Researcher: What are we looking at? The target is the S1 motif domain-containing protein from Paenibacillus, possibly just one domain of it, and the binder is an 84-residue minibinder.
Target sequence: MRYLKDTPFEDLGVWYFEVDDQGTAFRQVVIEESRGYVTSNRKHEQLHFLLADQRIDANQPYYTHITKHEFEEVWSGQLKQYEQEWQRAKEALPIGTAVEGYIEVFYPQGIIVHILTHPAVGVTDYAVCKEQTPPAWMYPRHKIKAMVRGYDEVNQWIVLEKASVLESQYLE
Starting binder: GRLFIFVYLRDDGSIQVYFLAPGVNAEFVLKNEEEIEEFLEGVYEYLIEELGLSEEEAEEVIEIIEEAIEKVKNGRDSNLYLPV

This is the structural model for those sequences.
């Protein structure tokens, strides 16, 4: 993993990326005055799940290469405000709990799920779901049923297994 | 510089765009193919006139944005962070 900092022009804020050797972004933080902190692990009201989906060339001269420690300070510092919410989610969703939700977005880590059973963000394996699911259902808002397998403490995500994507969609 | 373009499909089927770039902080709601074409033409002009890209460079950027819009029409959000 490489860790990048970018300070683009004017009021576009400060952007941080965690990127693999192929240029794929796994985590992102945007800090800008009008929108505050936007971290890729959570849905932002305006920007949704904000994670770059195009290859990042870490060799570009406008990047500052930072350490993992520096990135983690920015990341974990922002997530501290959600620590109580996260602990309550884990208490409400113990391992083995059956959950319902819907597909939010597709990340390198997997399918990002909005859990309805107790409000939380989940993740499940894309390849496993894809093999069992008609392609027409592998899109945001399709309902998904799964079981809690564990917890991703870095992202504050409920790790899901035995996921079934359904034809029906969540309608608000 | 860089372009930050966030695109997603609204519940009513229109396309929401957040366009963040040097000298621009704008939002668009694109309701049909004609408005999508008008948006792309506006971005092309911005790339040429304000950022000074060549026609070839601007066309490459437009192709990436077009692919993102097509992805969004299929219900997947797109988060573009592009060097220009």
């Amino acid at each position: 993993m490489r860790y990048l900092k970018d300070t683009p022009f004017e009021d576009l804020g400060v952007w941080y990326f965690e990127v693999d050797d192929q240029g794929t972004a796994f985590r992102q933080v945007v800090i800008e005055e009008s929108r505050g902190y936007v971290t890729s692990n959570r849905k932002h009201e305006q920007l949704h799940f904000l994670l770059a989906d195009q290859r990042i060339d870490a060799n570009q001269p406008y990047y500052t290469h930072i350490t993992k420690h520096e990135f983690e300070e920015v990341w974990s510092g922002q997530l501290k405000q959600y620590e109580q919410e996260w602990q309550r989610a884990k208490e409400a969703l113990p391992i083995g709990t059956a959950v319902e939700g819907y597909i939010e977005v597709f990340y390198p880590q997997g399918i990002i799920v909005h859990i309805l059973t107790h409000p939380a963000v989940g993740v499940t394996d894309y390849a496993v779901c894809k093999e069992q699911t008609p392609p027409a259902w592998m899109y945001p808002r399709h309902k998904i049923k799964a079981m809690v397998r564990g917890y991703d403490e870095v992202n504050q995500w409920i790790v899901l297994e035995k996921a079934s994507v359904l034809e029906s969609q969540y309608l608000e | 510089g860089r372009l930050f373009i966030f695109v997603y499909l609204r519940d009513d089927g229109s396309i929401q765009v957040y366009f963040l770039a040097p000298g621009v902080n704008a939002e668009f709601v694109l309701k049909n193919e004609e408005e999508i074409e008008e948006f792309l033409e506006g971005v092309y002009e911005y790339l040429i006139e304000e950022l000074g890209l060549s026609e070839e460079e601007a066309e490459e950027v437009i192709e990436i944005i077009e692919e993102a819009i097509e992805k969004v029409k299929n219900g997947r959000d797109s988060n573009l962070y592009l060097p220009v």

Modeller: The starting binder lays strands 1 and 4 over the target. On strand 1, R2 forms a salt bridge with the target's D6, and F4 and F6 rest on nonpolar and aromatic residues. On strand 4, N79 and Y81 hydrogen-bond to the target's D53 and D6, while Y81 also lies against W15, F17 and Y63. K71, on helix 2, pairs with D53. The structures and the binding outcomes here are all computed; nothing has been measured.

Researcher: The first mutant is F4I+N25E+R76L. F4 touches the target's P8 and W15, and N25 only grazes its D11. R76 lies on F106 and P140 and hydrogen-bonds to the backbone of M138. What happens?

Modeller: Predicted affinity increases by a large margin, so all three changes carry forward. I4 keeps P8 and W15 and adds F9. L76 stays on F106 and P140 but loses the hydrogen bond. E25 sits near the target's D11, a like charge. A nonpolar side chain probably suits the greasy patch at 76, though the three changes can't be separated.

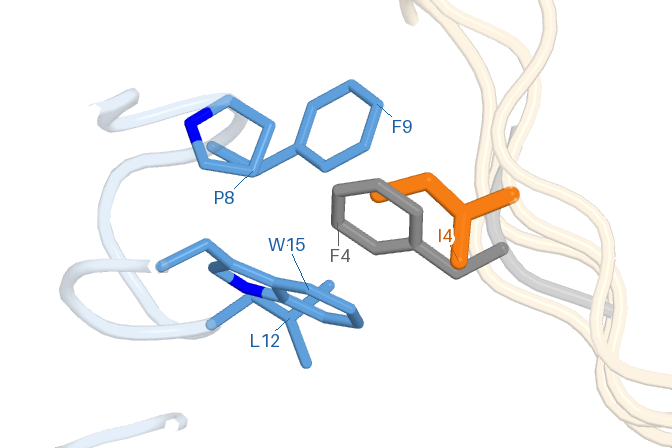
F4I beside the target's P8, F9, L12 and W15, with the old side chain gray, the new one orange and the target blue. In every panel, a dashed line is a polar contact in that particular model; the text counts only contacts that most of the models share.

Researcher: Next, L3I+I4A+Q16Y on the current lead. I4 touches P8, F9 and W15; L3 and Q16 have no steady target contact. Is shrinking position 4 a risk?

Modeller: This mutant is predicted to bind better, and it becomes the current lead. A4 lets go of P8 but keeps F9 and W15, I3 just brushes F9, and Y16 still has no steady contact. Perhaps a small nonpolar residue is enough at 4, but the gain belongs to the group.

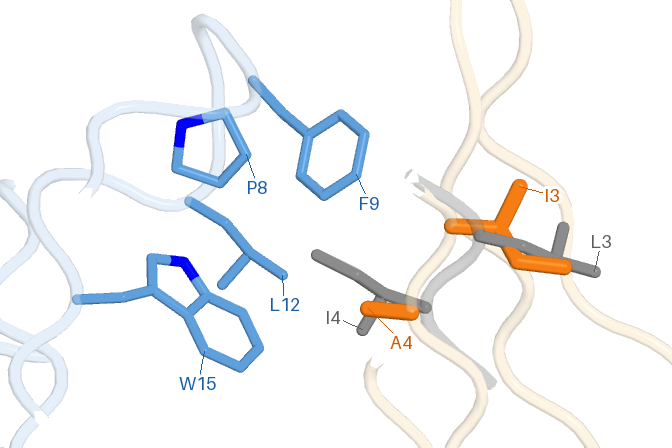
I4A and L3I, with the target's P8, F9, L12 and W15.

Researcher: Now I3L+E27D+L76E. I3 brushes F9, E27 touches nothing steadily, and L76 covers F106, Y139 and P140.

Modeller: The modelled interaction gets weaker, so the current lead stays. E76 keeps only P140. L3 still brushes F9, D27 lightly meets the target's Q46, and Y16 gains a hydrogen bond to Q46. A likely factor is the charged side chain replacing a nonpolar one beside F106 and Y139.

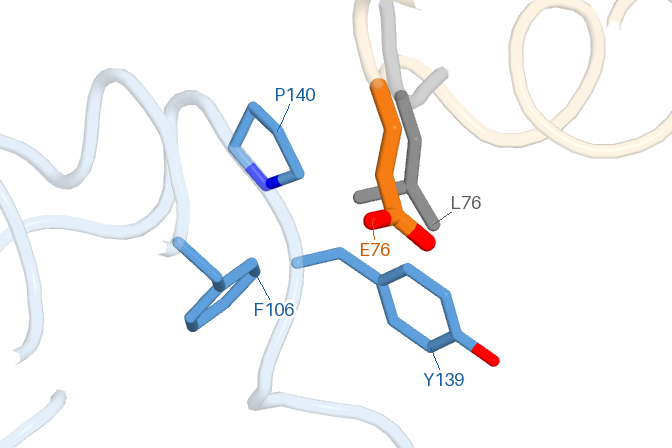
L76E, with the target's F106, Y139 and P140.

Researcher: What about A26E alone? A26 has no steady target contact.

Modeller: It ranks about level with the current lead, which is kept. E26 doesn't reach the target either. Nearby, Y18 now meets R35 and E27 hydrogen-bonds to Q46, but D77 loses its hydrogen bond to H48. Those shifts may roughly cancel.

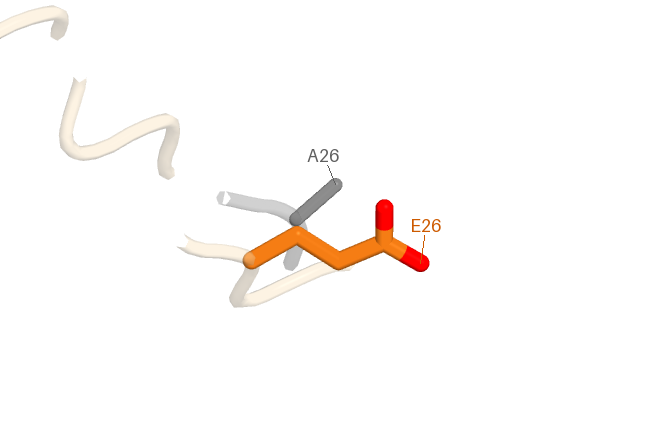
A26E, with no target residue close enough to be drawn.

Researcher: Then F6H+Y8F+E25D. F6 covers the target's W15, L47 and L50, Y8 rests on H48, and E25 has no steady contact in this model.

Modeller: By the model, this mutant is less likely to bind, and it is dropped. H6 loses L47, while F8 stays on H48. D25 forms a salt bridge with R35 but also sits near E32, a like charge. The more polar ring at 6 may fit the leucines less well, though any of the three changes could be responsible.

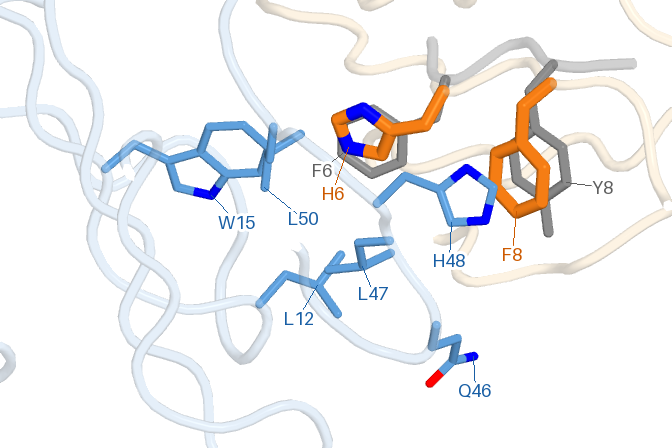
F6H and Y8F, with the target's L12, W15, Q46, L47, H48 and L50.

Researcher: I65V is a small trim on helix 2, at a residue without steady target contact. Does it matter?

Modeller: Hardly: predicted affinity is essentially unchanged, and the current lead stands. V65 makes no target contact either, although L20 loses its touch on L12. Swapping one nonpolar residue for a slightly smaller one away from the interface is plausibly neutral.

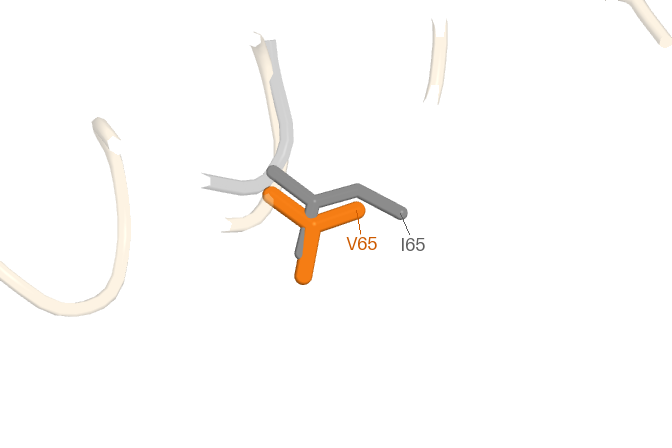
I65V, with no target residue close enough to be drawn.

Researcher: L76I+N79P+L80I is closer to the action. L76 covers F106, Y139 and P140, and L80 rests on Q54. N79's side chain hydrogen-bonds to the backbone of F49 and touches L50, and its backbone bonds to D53.

Modeller: The mutant ranks far worse and is set aside. P79 touches L50 and L51 and keeps a backbone-to-backbone bond with D53, but its other hydrogen bonds are gone. I76 loses F106, and I80 loses Q54. Proline has no side-chain amide to replace asparagine's, which probably hurts, but the changes came together.

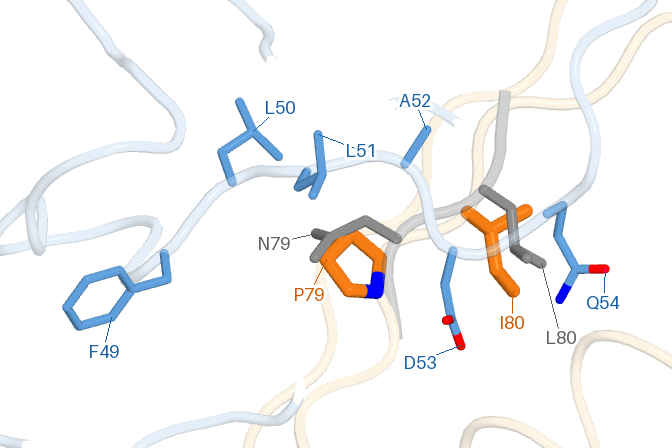
N79P and L80I, with the target's F49, L50, L51, A52, D53 and Q54.

Researcher: Consider R2Q+Y18E+L80V. R2 pairs with D6 and lies on P8 and Y62, Y18 lightly touches L12 and R35, and L80 rests on Q54.

Modeller: Predicted affinity decreases sharply, and the current lead holds. The model can't place this mutant on the target reliably, so there are no new contacts to interpret. Losing the positive charge opposite D6 is one possible cause among three.

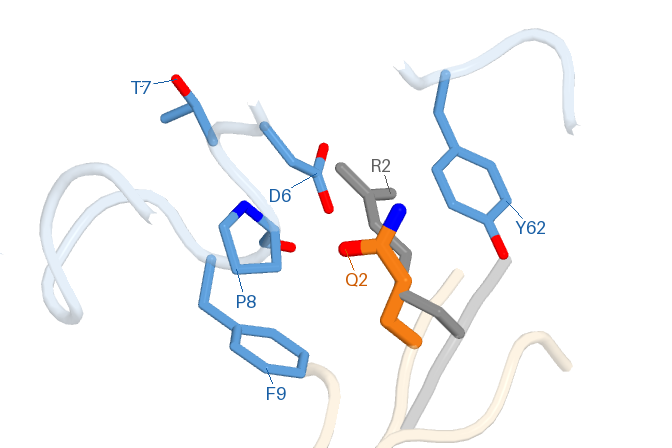
R2Q, with the target's D6, T7, P8, F9 and Y62.

Researcher: F6T tests position 6 alone. F6 covers W15, L47 and L50, so does a much smaller residue give up too much?

Modeller: It is predicted to bind better, and T6 joins the current lead. T6 only skims L47 and L50. Elsewhere, E25 gains a salt bridge with R35 and P83 settles on Y62, while L76 loses P140 and D77 loses its bond to H48. The contacts don't fully explain the gain; the new salt bridge may contribute.

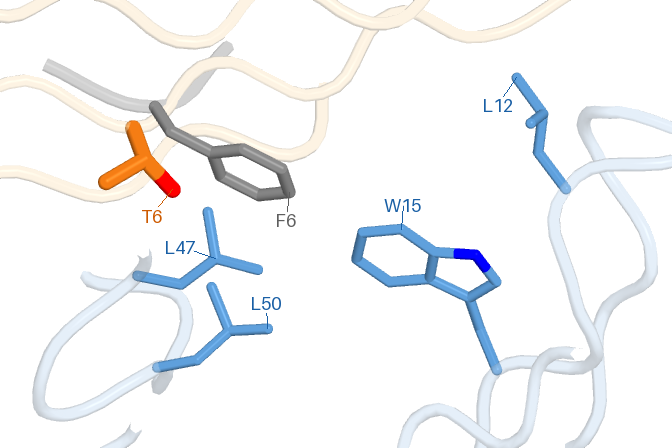
F6T, with the target's L12, W15, L47 and L50.

Researcher: And N79W, by itself? N79 now touches L50 and L51, hydrogen-bonds to F49's backbone through its side chain, and bonds to D53 through its backbone.

Modeller: The modelled interaction gets much weaker, and the change is rejected. W79 spreads over W15, F17, Q28, L50, L51 and A52, yet only the backbone-to-backbone bond with D53 survives. More surface contact evidently doesn't make up for what goes missing, and the lost hydrogen bonds are the likeliest reason.

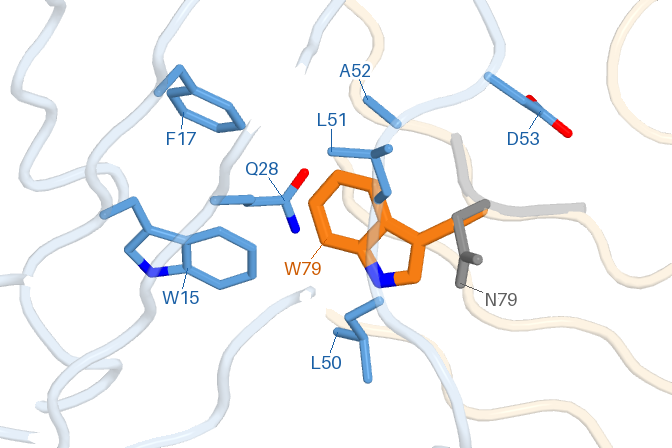
N79W, with the target's W15, F17, Q28, L50, L51, A52 and D53.

Researcher: Next comes A4K+V24I+K71E. A4 touches F9 and W15, V24 grazes L12, and K71 pairs with D53.

Modeller: This one ranks far worse, leaving the current lead in place. K4 keeps W15 but loses F9, I24 has no steady contact, and E71 loses the salt bridge. Putting a negative charge where a positive one faced D53 is a plausible cause, but K4 could matter just as much.

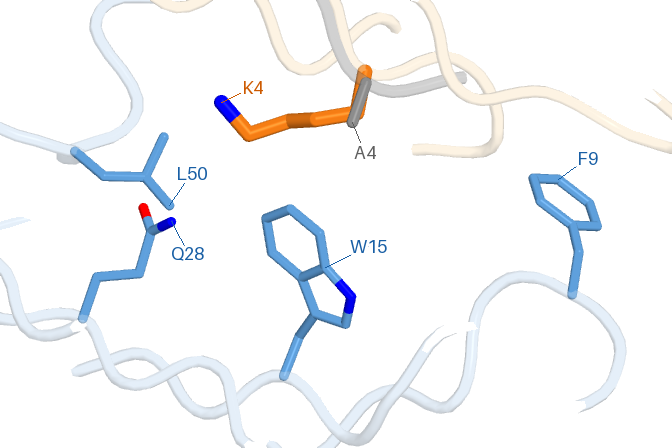
A4K, with the target's F9, W15, Q28 and L50.

Researcher: Y16H is a single change. Y16 only grazes Q46, so is it doing anything?

Modeller: Apparently so, since the mutant is predicted to bind worse and isn't kept. H16 has no steady contact. A4 and L20 also lose F9, and E25 loses L12. The smaller, more polar ring may be a poorer fit here, although so light a contact doesn't account for much.

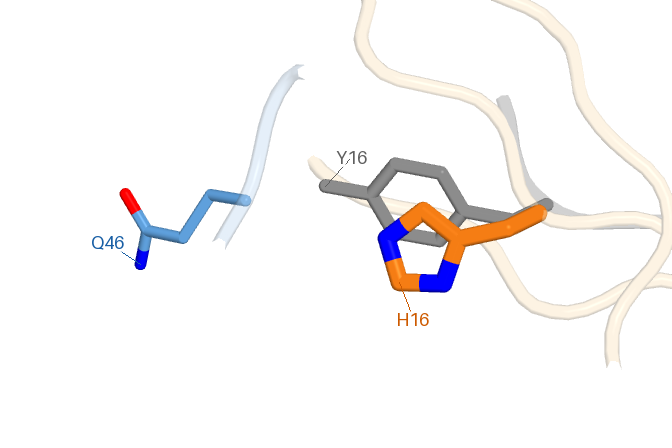
Y16H, with the target's Q46.

Researcher: How about A4P+K31E+P83H? A4 touches F9 and W15, K31 touches nothing steadily, and P83 rests on Y62.

Modeller: Predicted affinity drops steeply, and the current lead is unchanged. H83 actually gains contacts, touching Q60, Y62 and Y63 and hydrogen-bonding to both tyrosines. P4 loses F9, L20 loses F9 and W15, and E31 still reaches nothing. The thinner nonpolar contact around W15 and F9 may outweigh the gain at 83.

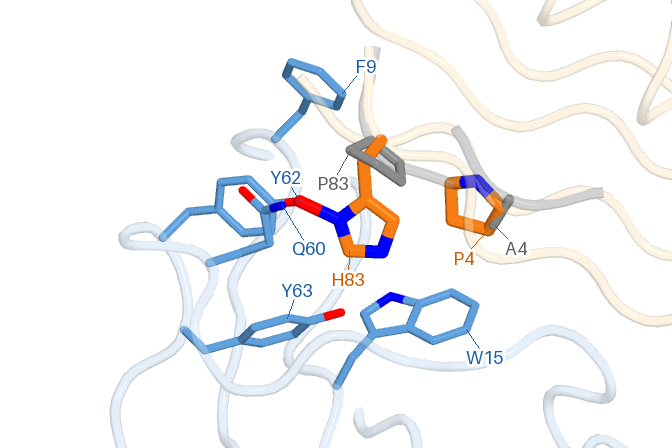
P83H and A4P, with the target's F9, W15, Q60, Y62 and Y63.

Researcher: R2I+N74F+Y81F removes polar groups. R2 pairs with D6 and touches P8 and Y62, and N74 grazes Y139. Y81 hydrogen-bonds to D6 and covers P8, W15, F17, I56 and Y63.

Modeller: By the model, it is far less likely to bind, so it goes no further. I2 keeps only Y62. F81 holds W15, F17 and Y63 but not D6, P8 or I56, while F74 gains a firmer contact with Y139. D6 loses both its salt bridge and its hydrogen bond, which probably leaves that charge poorly satisfied.

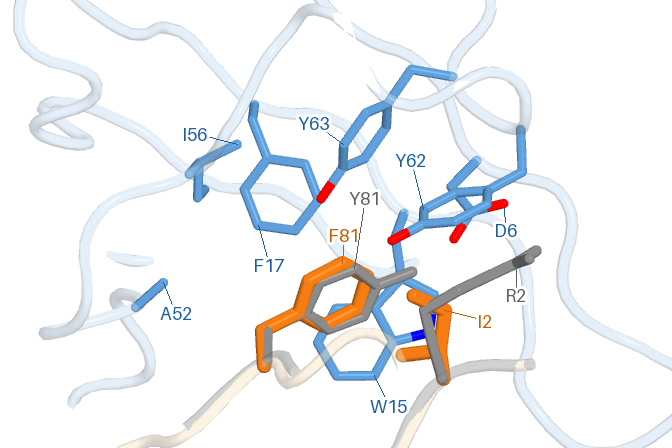
Y81F and R2I, with the target's D6, W15, F17, A52, I56, Y62 and Y63.

Researcher: D11E keeps the charge. The binder's D11 pairs with the target's R141 but sits near E172, a like charge.

Modeller: There is no real change in predicted affinity, and the current lead remains. E11 touches R141 and E172 only lightly. With the same charge and mixed surroundings, a neutral result is reasonable.

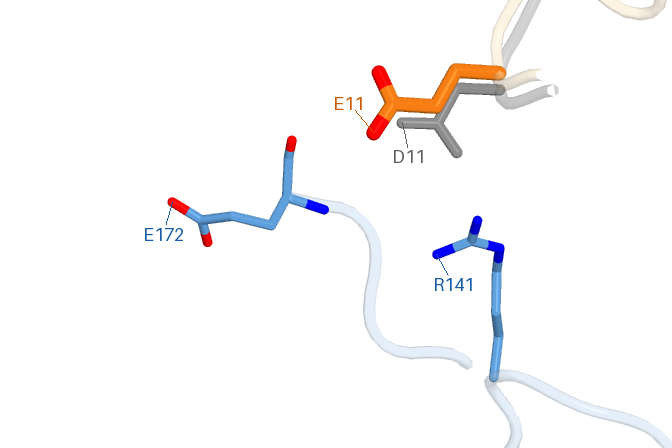
D11E, with the target's R141 and E172.

Researcher: Does D11Y+Y16W+D77S go further? D11 has the contacts just described, Y16 grazes Q46, and D77 grazes H48 and D53.

Modeller: It ranks about the same, so nothing carries forward. Y11 lies against R141, W16 makes fuller contact with Q46 and L47, and S77 lightly touches D53 and V105. Y81 loses I56. The salt bridge at 11 may therefore count for little, unless the other changes hide its loss.

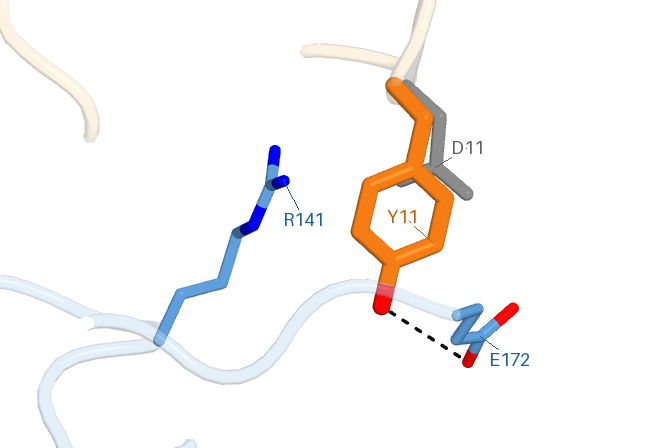
D11Y, with the target's R141 and E172.

Researcher: R2Q+Y8F+Y16F revisits position 2. R2 pairs with D6 and touches P8 and Y62. Y8 hydrogen-bonds to the backbone of Q46 and rests on H48, and Y16 grazes Q46.

Modeller: The modelled interaction becomes far weaker, and the current lead stays. Q2 keeps only P8. F8 touches L47 and H48 without the hydrogen bond, and F16 still grazes Q46. Glutamine is polar but uncharged, so it can't replace the salt bridge; that is a likely contributor, not an isolated one.

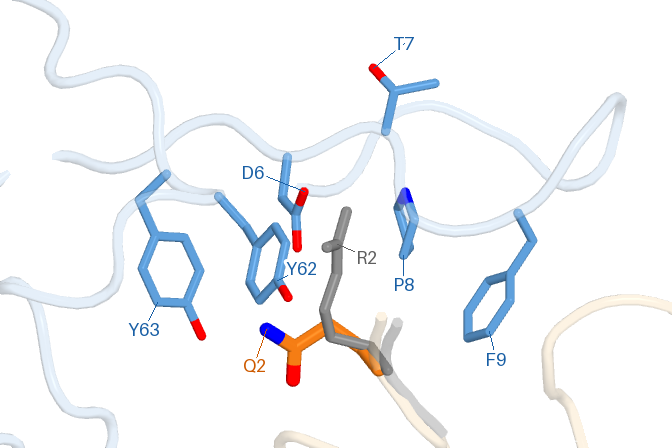
R2Q, with the target's D6, T7, P8, F9, Y62 and Y63.

Researcher: Y81R puts a positive charge near D6, by itself. Y81 hydrogen-bonds to D6 and covers P8, W15, F17, I56 and Y63.

Modeller: It is predicted to bind much worse, and the change is discarded. R81 does form a salt bridge with D6 and keeps P8 and F17, but it loses W15, I56 and Y63. The lost aromatic contact probably costs more than the new charge pair returns.

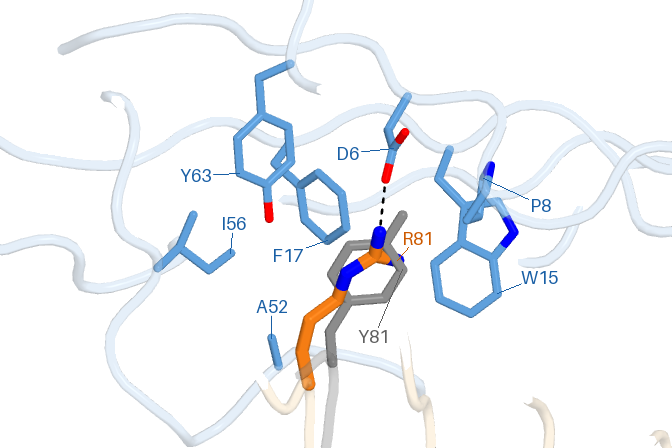
Y81R, with the target's D6, P8, W15, F17, A52, I56 and Y63.

Researcher: Which design comes out on top overall?

Modeller: The F6T mutant, which carries L3I, F4A, F6T, Q16Y, N25E and R76L relative to the start. It ranks far better than the starting design, and its modelled interface is confident.
Final binder: GRIAITVYLRDDGSIYVYFLAPGVEAEFVLKNEEEIEEFLEGVYEYLIEELGLSEEEAEEVIEIIEEAIEKVKNGLDSNLYLPV

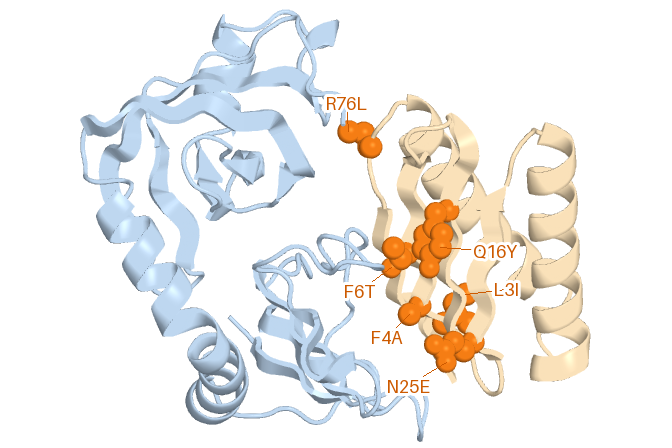
The whole final complex, with the target pale blue, the binder pale orange and the side chains that differ from the start as orange spheres.

Researcher: So what does this target want from a binder?

Modeller: The predictions favor strand 4 as the anchor. Keep asparagine at 79, whose side chain reaches F49's backbone; tryptophan alone fails there despite touching more. Keep tyrosine at 81, which combines a broad aromatic face with a hydrogen bond to D6. Arginine alone fails there, and phenylalanine fails within a group.

At position 2, favor arginine facing D6: every mutant that loses it falls far behind, though always alongside other changes. Lysine at 71, facing D53, has similar but thinner support.

On strand 1, position 4 seems to want something small and nonpolar near F9 and W15; lysine and proline appear only in failing groups. At 6, threonine beats phenylalanine in a clean comparison. Leucine at 76 looks right for the patch around F106 and Y139, with glutamate and isoleucine both in losing groups. Tyrosine at 16 beats histidine directly, while glutamate at 25 can pair with R35 but is never tested alone.

Positions 11, 26 and 65 tolerate the changes tried. Above all, avoid trading a specific hydrogen bond or salt bridge for sheer bulk, or a broad aromatic contact for charge alone.